# Substitutions in a nanobody against a PqqD family protein

The starting design is a nanobody of 121 residues, modelled with its CDR3 loop lying along a strand of the target, a PqqD family protein from Pseudomonadota, and against the helices beside it. Every structure and effect on binding here comes from a prediction model, so each is presumably a fair guess, and none is a measurement.

Target sequence: MPVLQDSSVLALSEGVSYQSLGEGEGGVVLHIESGQLFTCNDTTSAFLSAIDGRRSFQELVRTLLEMFDVSEEKLRSDLIALAEQLQQEGIVTIQ

Starting nanobody: QVQLQESGGGLVQAGGSLRLSCAASRSLSIFESMNWYRQPPGMQRELVATITNDGSINYADSVKGRFTISRDRARNTVYLQMNSLKPEDTGVYYCNAVQRFIIRVGQPGYWGQGTQVTVSS

Predicted structure:
Amino acid sequence: MPVLQDSSVLALSEGVSYQSLGEGEGGVVLHIESGQLFTCNDTTSAFLSAIDGRRSFQELVRTLLEMFDVSEEKLRSDLIALAEQLQQEGIVTIQ
Amino acid sequence: QVQLQESGGGLVQAGGSLRLSCAASRSLSIFESMNWYRQPPGMQRELVATITNDGSINYADSVKGRFTISRDRARNTVYLQMNSLKPEDTGVYYCNAVQRFIIRVGQPGYWGQGTQVTVSS
């Protein structure tokens, strides 16, 4: 599994569908081929909504920092753990 | 994949102590809570102790004052210190983690394999 860096560009994995359920309502991820469904908390929903295949991880952190009342240190730590979990579940990839 | 590995179980005399460990293969920050359950022989699994991501702690009434849950975030490990053990504490102890960020529908959390604790009179 590739190591996440500030310069890493993330994209939704092929065959994955993500849908926001609205602001503050989280989201849903579907692996289309297997039919496996995931539910997401607010942080994850914001993170997945910001992924466009062009933004770096550093840009994603900056974007989310404007949305949540949290220290940059805590947000970075959470987003690193989240991104690694999303990679393991096959939801996002590093380009 | 997230894996939870319990250790520290064994045979101990009543009044003795044991320390259980649960090592996670991932950062504890991906969990909303880490929990200890136990299953006494022939009985249903029951919650023993909880520590939440924000540090809130709860215990079953039967173990208050004798058991202490704690964690070491740097080592991705949760502990259960068990003092003043009684034969009634005998059972298989399970580590459980509830997911924080994403939840796989149909599998909302992770469980360890369990560690046997036997308290002799």

Numbering runs sequentially along each chain, without an antibody scheme. In CDR3, the backbones of F101, I103 and V105 pair with those of target N41, T39 and L37. The side chains of F101 and I102 rest against the target, while R100 and R104 form salt bridges with target D78 and E89. From CDR1, R26 and I30 reach the target helix that carries A81, Q85 and Q88.

1. What does I to M at position 102 do? The substitution is predicted to be neutral. The isoleucine lies against target F38, C40 and Q85, and the longer methionine keeps these while reaching L86 and I91. Binder F101 also picks up target A81. The added contact brings no clear advantage, so the isoleucine stays.

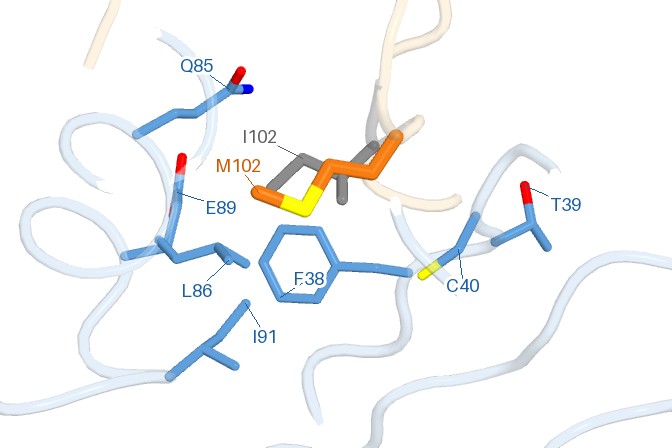
I to M at position 102, with the old side chain in gray, the new one in orange, and target residues including F38, C40, Q85, L86 and I91 in blue. Throughout, dashed lines are the polar contacts of just the one model drawn; the text goes by what most predictions agree on, which may be fewer bonds.

2. How does R to M at position 100 fare? This variant is predicted to bind far worse and is dropped. The arginine makes a backbone hydrogen bond to target N41 and a salt bridge with D78, despite the positive K74 nearby. With methionine, the nanobody cannot be placed reliably. Losing the charge that pairs with D78 is a plausible cause.

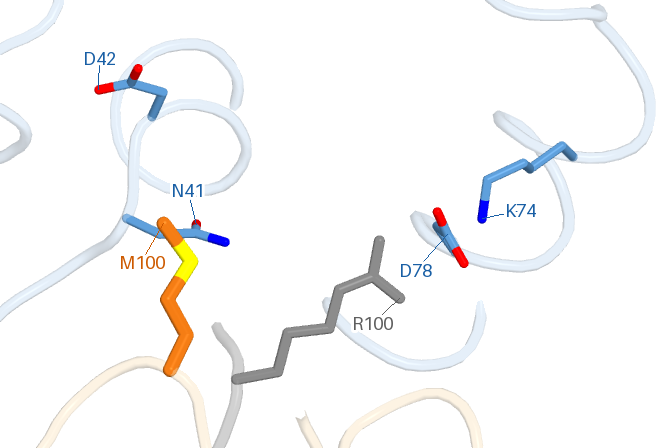
R to M at position 100, laid onto the earlier design's pose, near target N41, K74 and D78.

3. Over in CDR1, what follows from I to P at position 30? It is predicted to be deleterious, so I30 remains. Isoleucine touches target A81 and Q85, whereas proline touches only Q85, and binder R26 loses its hydrogen bond to target Q88. Gains elsewhere do not compensate: binder F101 meets target A81, the I102 backbone bonds to target Q85, and Y110 bonds to target E89. Proline's rigid ring may fit this loop less well to the helix.

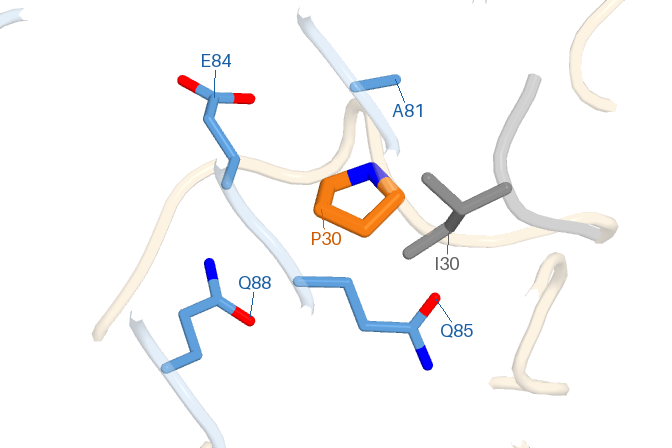
I to P at position 30, beside target A81, Q85 and Q88.

4. What is the effect of F to A at position 101? Predicted binding is much worse, and the variant is set aside. The phenylalanine sits against target D78 and L82 while its backbone bonds to N41 and T44. Alanine leaves only a methyl group and gives no dependable binding pose, which suggests that the ring helps anchor the loop.

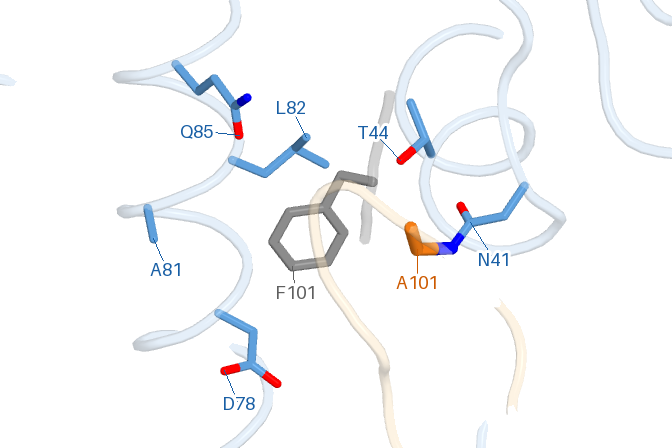
F to A at position 101, with target N41, T44, D78 and L82.

5. And F to I at position 101? This too is predicted to be strongly deleterious, and F101 is kept. Isoleucine offers more hydrophobic bulk than alanine, yet the model again cannot settle on a complex. The surface at target D78 and L82 seems to need a size or flatness that a branched chain lacks.

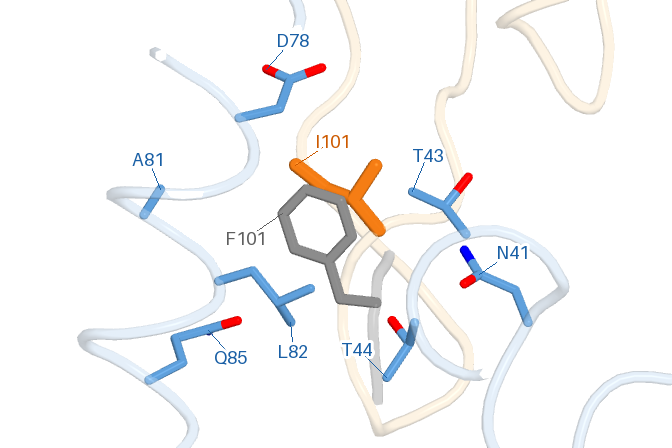
F to I at position 101, among target N41, T44, D78, A81 and L82.

6. Where does R to S at position 100 lead? It leads to far worse predicted binding and an uncertain pose, so the arginine is retained. Serine is polar, but short and unable to form a salt bridge with target D78. Since the long, uncharged methionine also fares badly, the position probably needs charge and reach together.

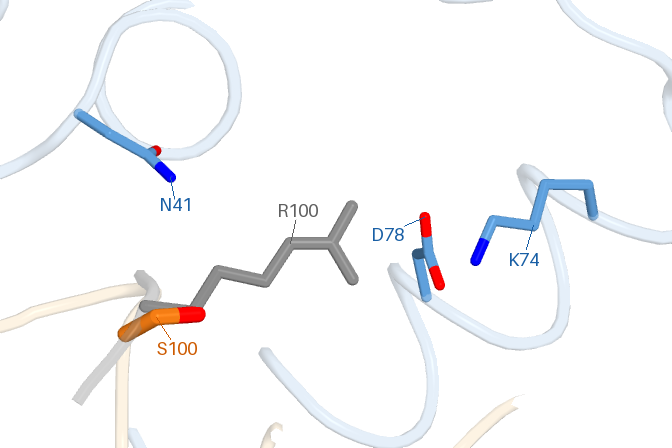
R to S at position 100, near target N41, K74 and D78.

7. What about F to S at position 101? The variant is predicted to bind much worse and is discarded. No trustworthy pose emerges, so serine's contacts are unknown. A small hydroxyl side chain presumably cannot fill the space that the ring occupies against target D78 and L82.

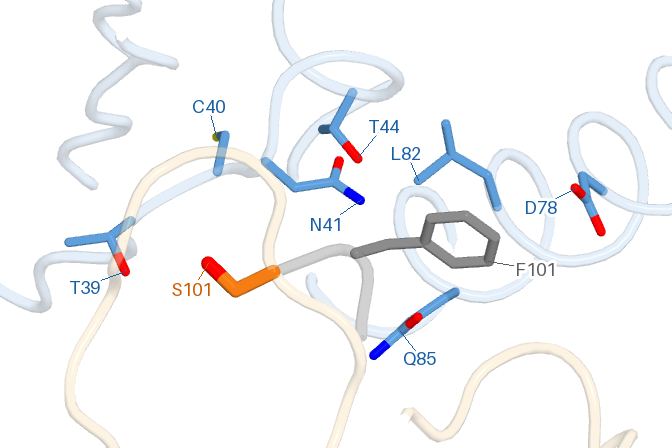
F to S at position 101, laid onto the earlier design's pose, with target N41, T44, D78 and L82.

8. How does the design respond to I to V at position 103? The substitution is predicted to be beneficial, and this variant becomes the best design so far. Both residues make the same backbone hydrogen bond with target T39, so the contacts do not explain the gain. Valine is a good strand former and may preserve the pairing with less bulk.

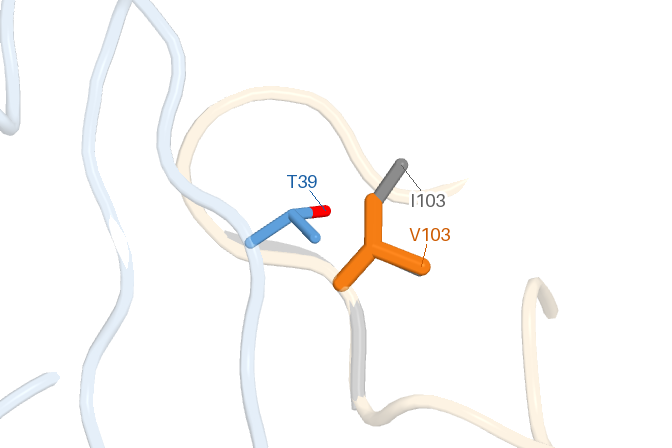
I to V at position 103, opposite target T39.

9. With V103 carried forward, what does V to A at position 105 do? The prediction is neutral, and V105 stays. Alanine keeps the backbone pairing and packing with target L37, but gives up contact with F38 and a backbone hydrogen bond to Q36. Strand pairing appears to matter more here than side chain size.

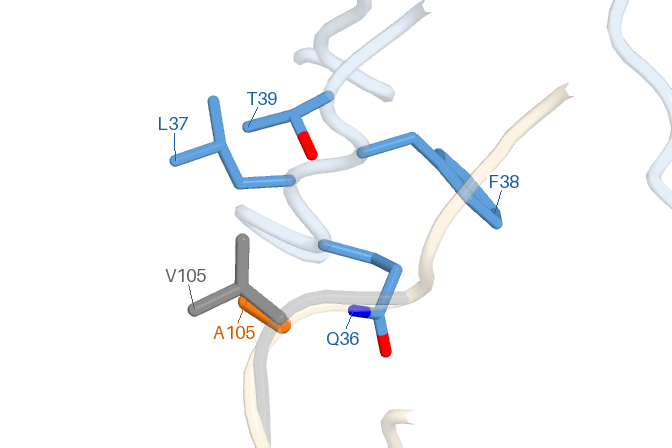
V to A at position 105, along target Q36, L37, F38 and T39.

10. What happens with F to H at position 101? It is predicted to be highly deleterious and is not adopted. Histidine has a flat aromatic ring, but a smaller and more polar one, and the nanobody's placement becomes unreliable. Taken with alanine, isoleucine and serine, this suggests that the patch at target D78 and L82 prefers a large, nonpolar ring.

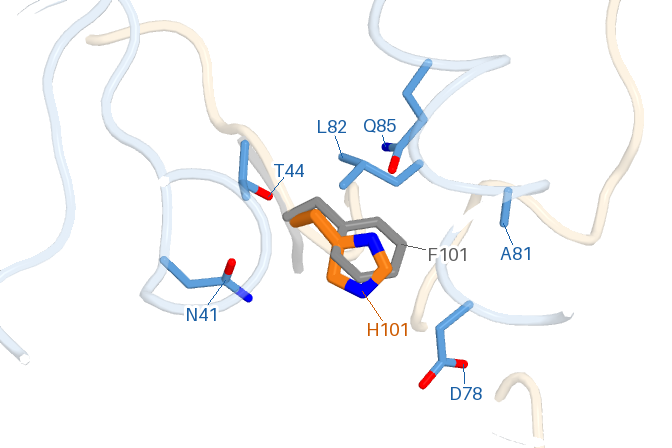
F to H at position 101, beside target N41, T44, D78 and L82.

11. What comes of Q to D at position 99? This variant is predicted to bind far better and becomes the best design so far. The glutamine, hydrogen bonded to target Q85 in the starting design, only grazes it by this stage, and aspartate has no consistent target contact. The contacts therefore leave the gain unexplained. One possibility is that aspartate helps hold CDR3 in a suitable shape.

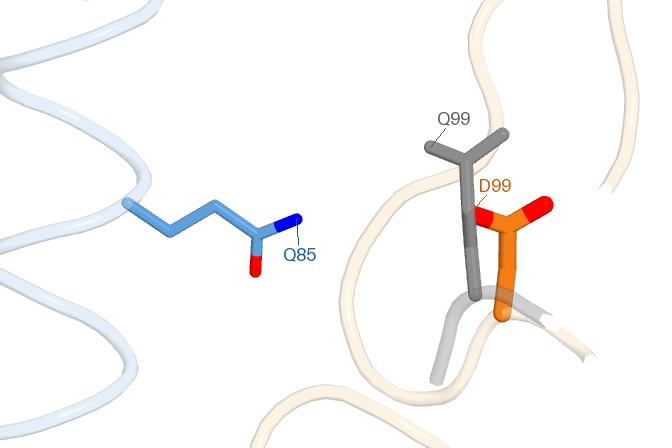
Q to D at position 99, near target Q85.

12. With D99 and V103 in place, how does Y to M at position 110 turn out? Binding is predicted to be worse, so the tyrosine is kept. This CDR3 residue only brushes target Q85, and methionine makes no lasting contact. Binder I30 also loses touch with target A81, hinting that the tyrosine may support the arrangement of the loops.

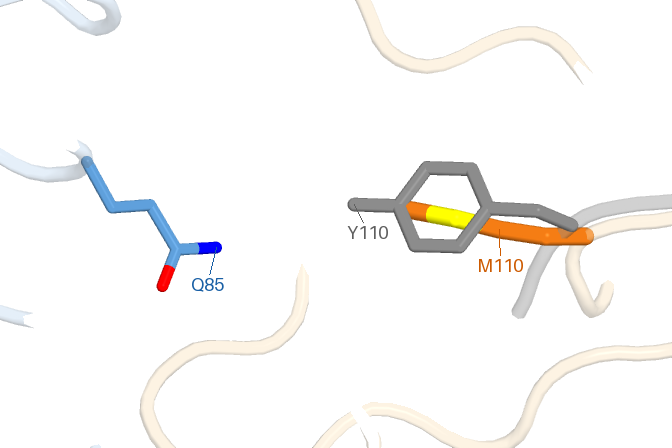
Y to M at position 110, near target Q85.

13. What should we expect of R to L at position 104? It is predicted to be deleterious and is left behind. Leucine still lies against target Q36 and F38, but lacks arginine's hydrogen bond to Q36 and salt bridge with E89. Binder I102 also parts from target T44, and V105 loses its backbone bond to target Q36, although F101 gains target A81. A purely hydrophobic side chain may suit this partly polar site poorly.

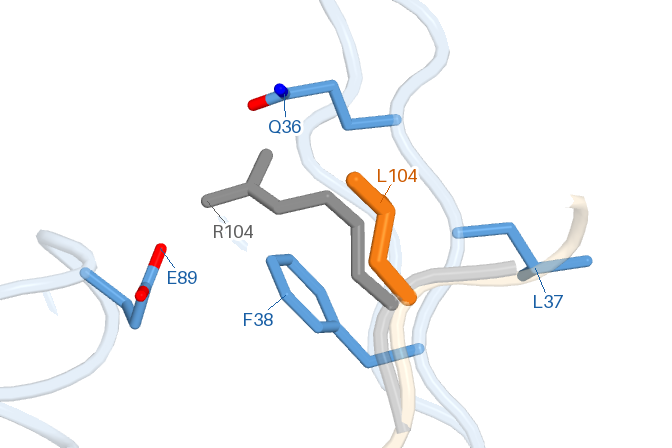
R to L at position 104, with target Q36, L37, F38 and E89.

14. How about I to F at position 102? The variant is predicted to bind far worse, and I102 remains. In the best design so far, isoleucine contacts target F38, T44, Q85 and L86. Phenylalanine loses T44 and adds C40, L82, E89 and I91, while binder R26 and I30 lose their packing against target Q88 and A81, respectively. Since flexible methionine was tolerated in the starting design, the rigid ring may be wedging CDR1 away from the helix.

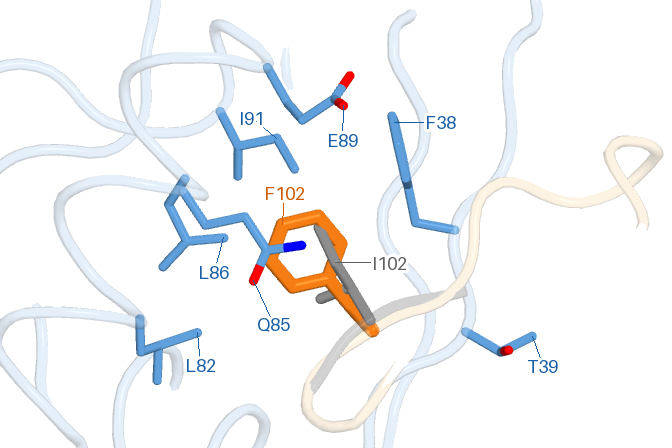
I to F at position 102, among target F38, L82, Q85, L86, E89 and I91.

15. What does R to N at position 104 bring? The effect is predicted to be neutral, and the arginine stays. Asparagine retains only the contact with target F38. As with leucine, binder V105 loses its bond to target Q36 and F101 gains target A81. The salt bridge with target E89 thus looks dispensable, and leucine's penalty may instead reflect its lack of polarity or the shift at binder I102.

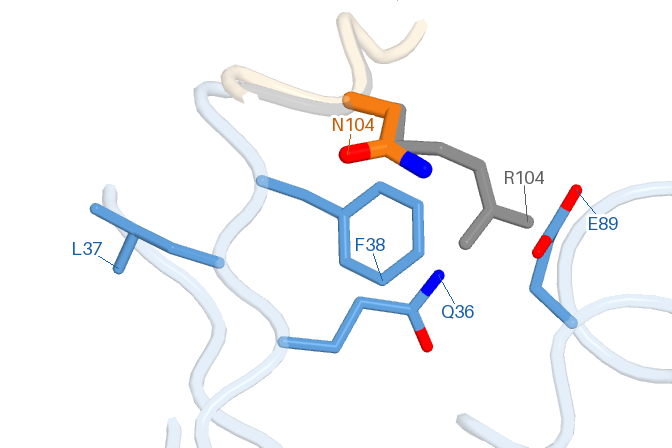
R to N at position 104, with target Q36, L37, F38 and E89.

16. In CDR1, what is the result of S to D at position 29? Predicted binding is about the same, so serine is retained. It skims target A81, and aspartate skims both S77 and A81, while binder F101 gains contact with A81. The position seems too peripheral for the new charge to matter much.

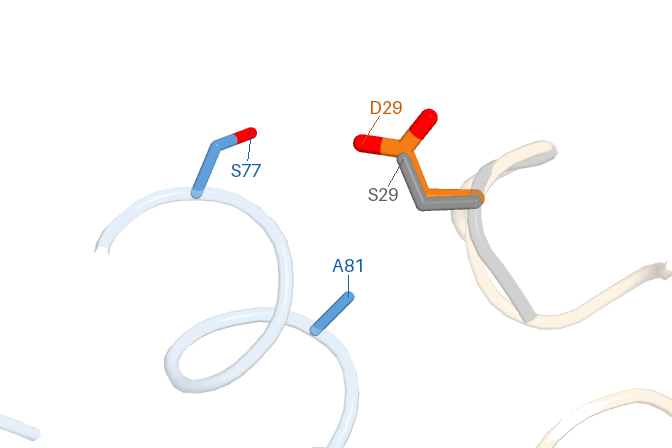
S to D at position 29, beside target S77 and A81.

The best design overall carries Q to D at position 99 and I to V at position 103. It is predicted to bind far better than the starting design, and its interface is modelled with confidence.

Final nanobody: QVQLQESGGGLVQAGGSLRLSCAASRSLSIFESMNWYRQPPGMQRELVATITNDGSINYADSVKGRFTISRDRARNTVYLQMNSLKPEDTGVYYCNAVDRFIVRVGQPGYWGQGTQVTVSS

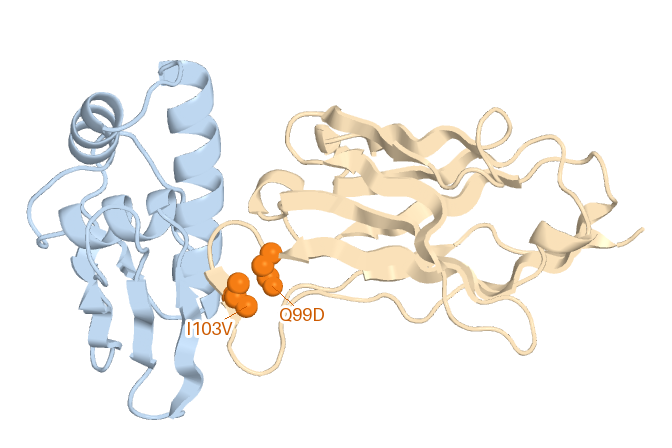
The whole final complex, with the target in pale blue, the binder in pale orange, and the side chains that differ from the start as orange spheres.

What, then, does this target want from a binder? The predictions favor a CDR3 whose backbone pairs with target L37, T39 and N41, with arginine at position 100 to meet target D78 and phenylalanine at 101 against D78 and L82. At binder position 102 they favor isoleucine or methionine, between the target's strand and helix. Position 104 accepts the polar arginine or asparagine, and 105 accepts valine or alanine. The predicted gains come from aspartate at 99 and valine at 103, neither of which adds a direct contact with the target.

The predictions argue most strongly against replacing binder R100 or F101, or putting phenylalanine at 102. They also disfavor proline at 30, leucine at 104 and methionine at 110.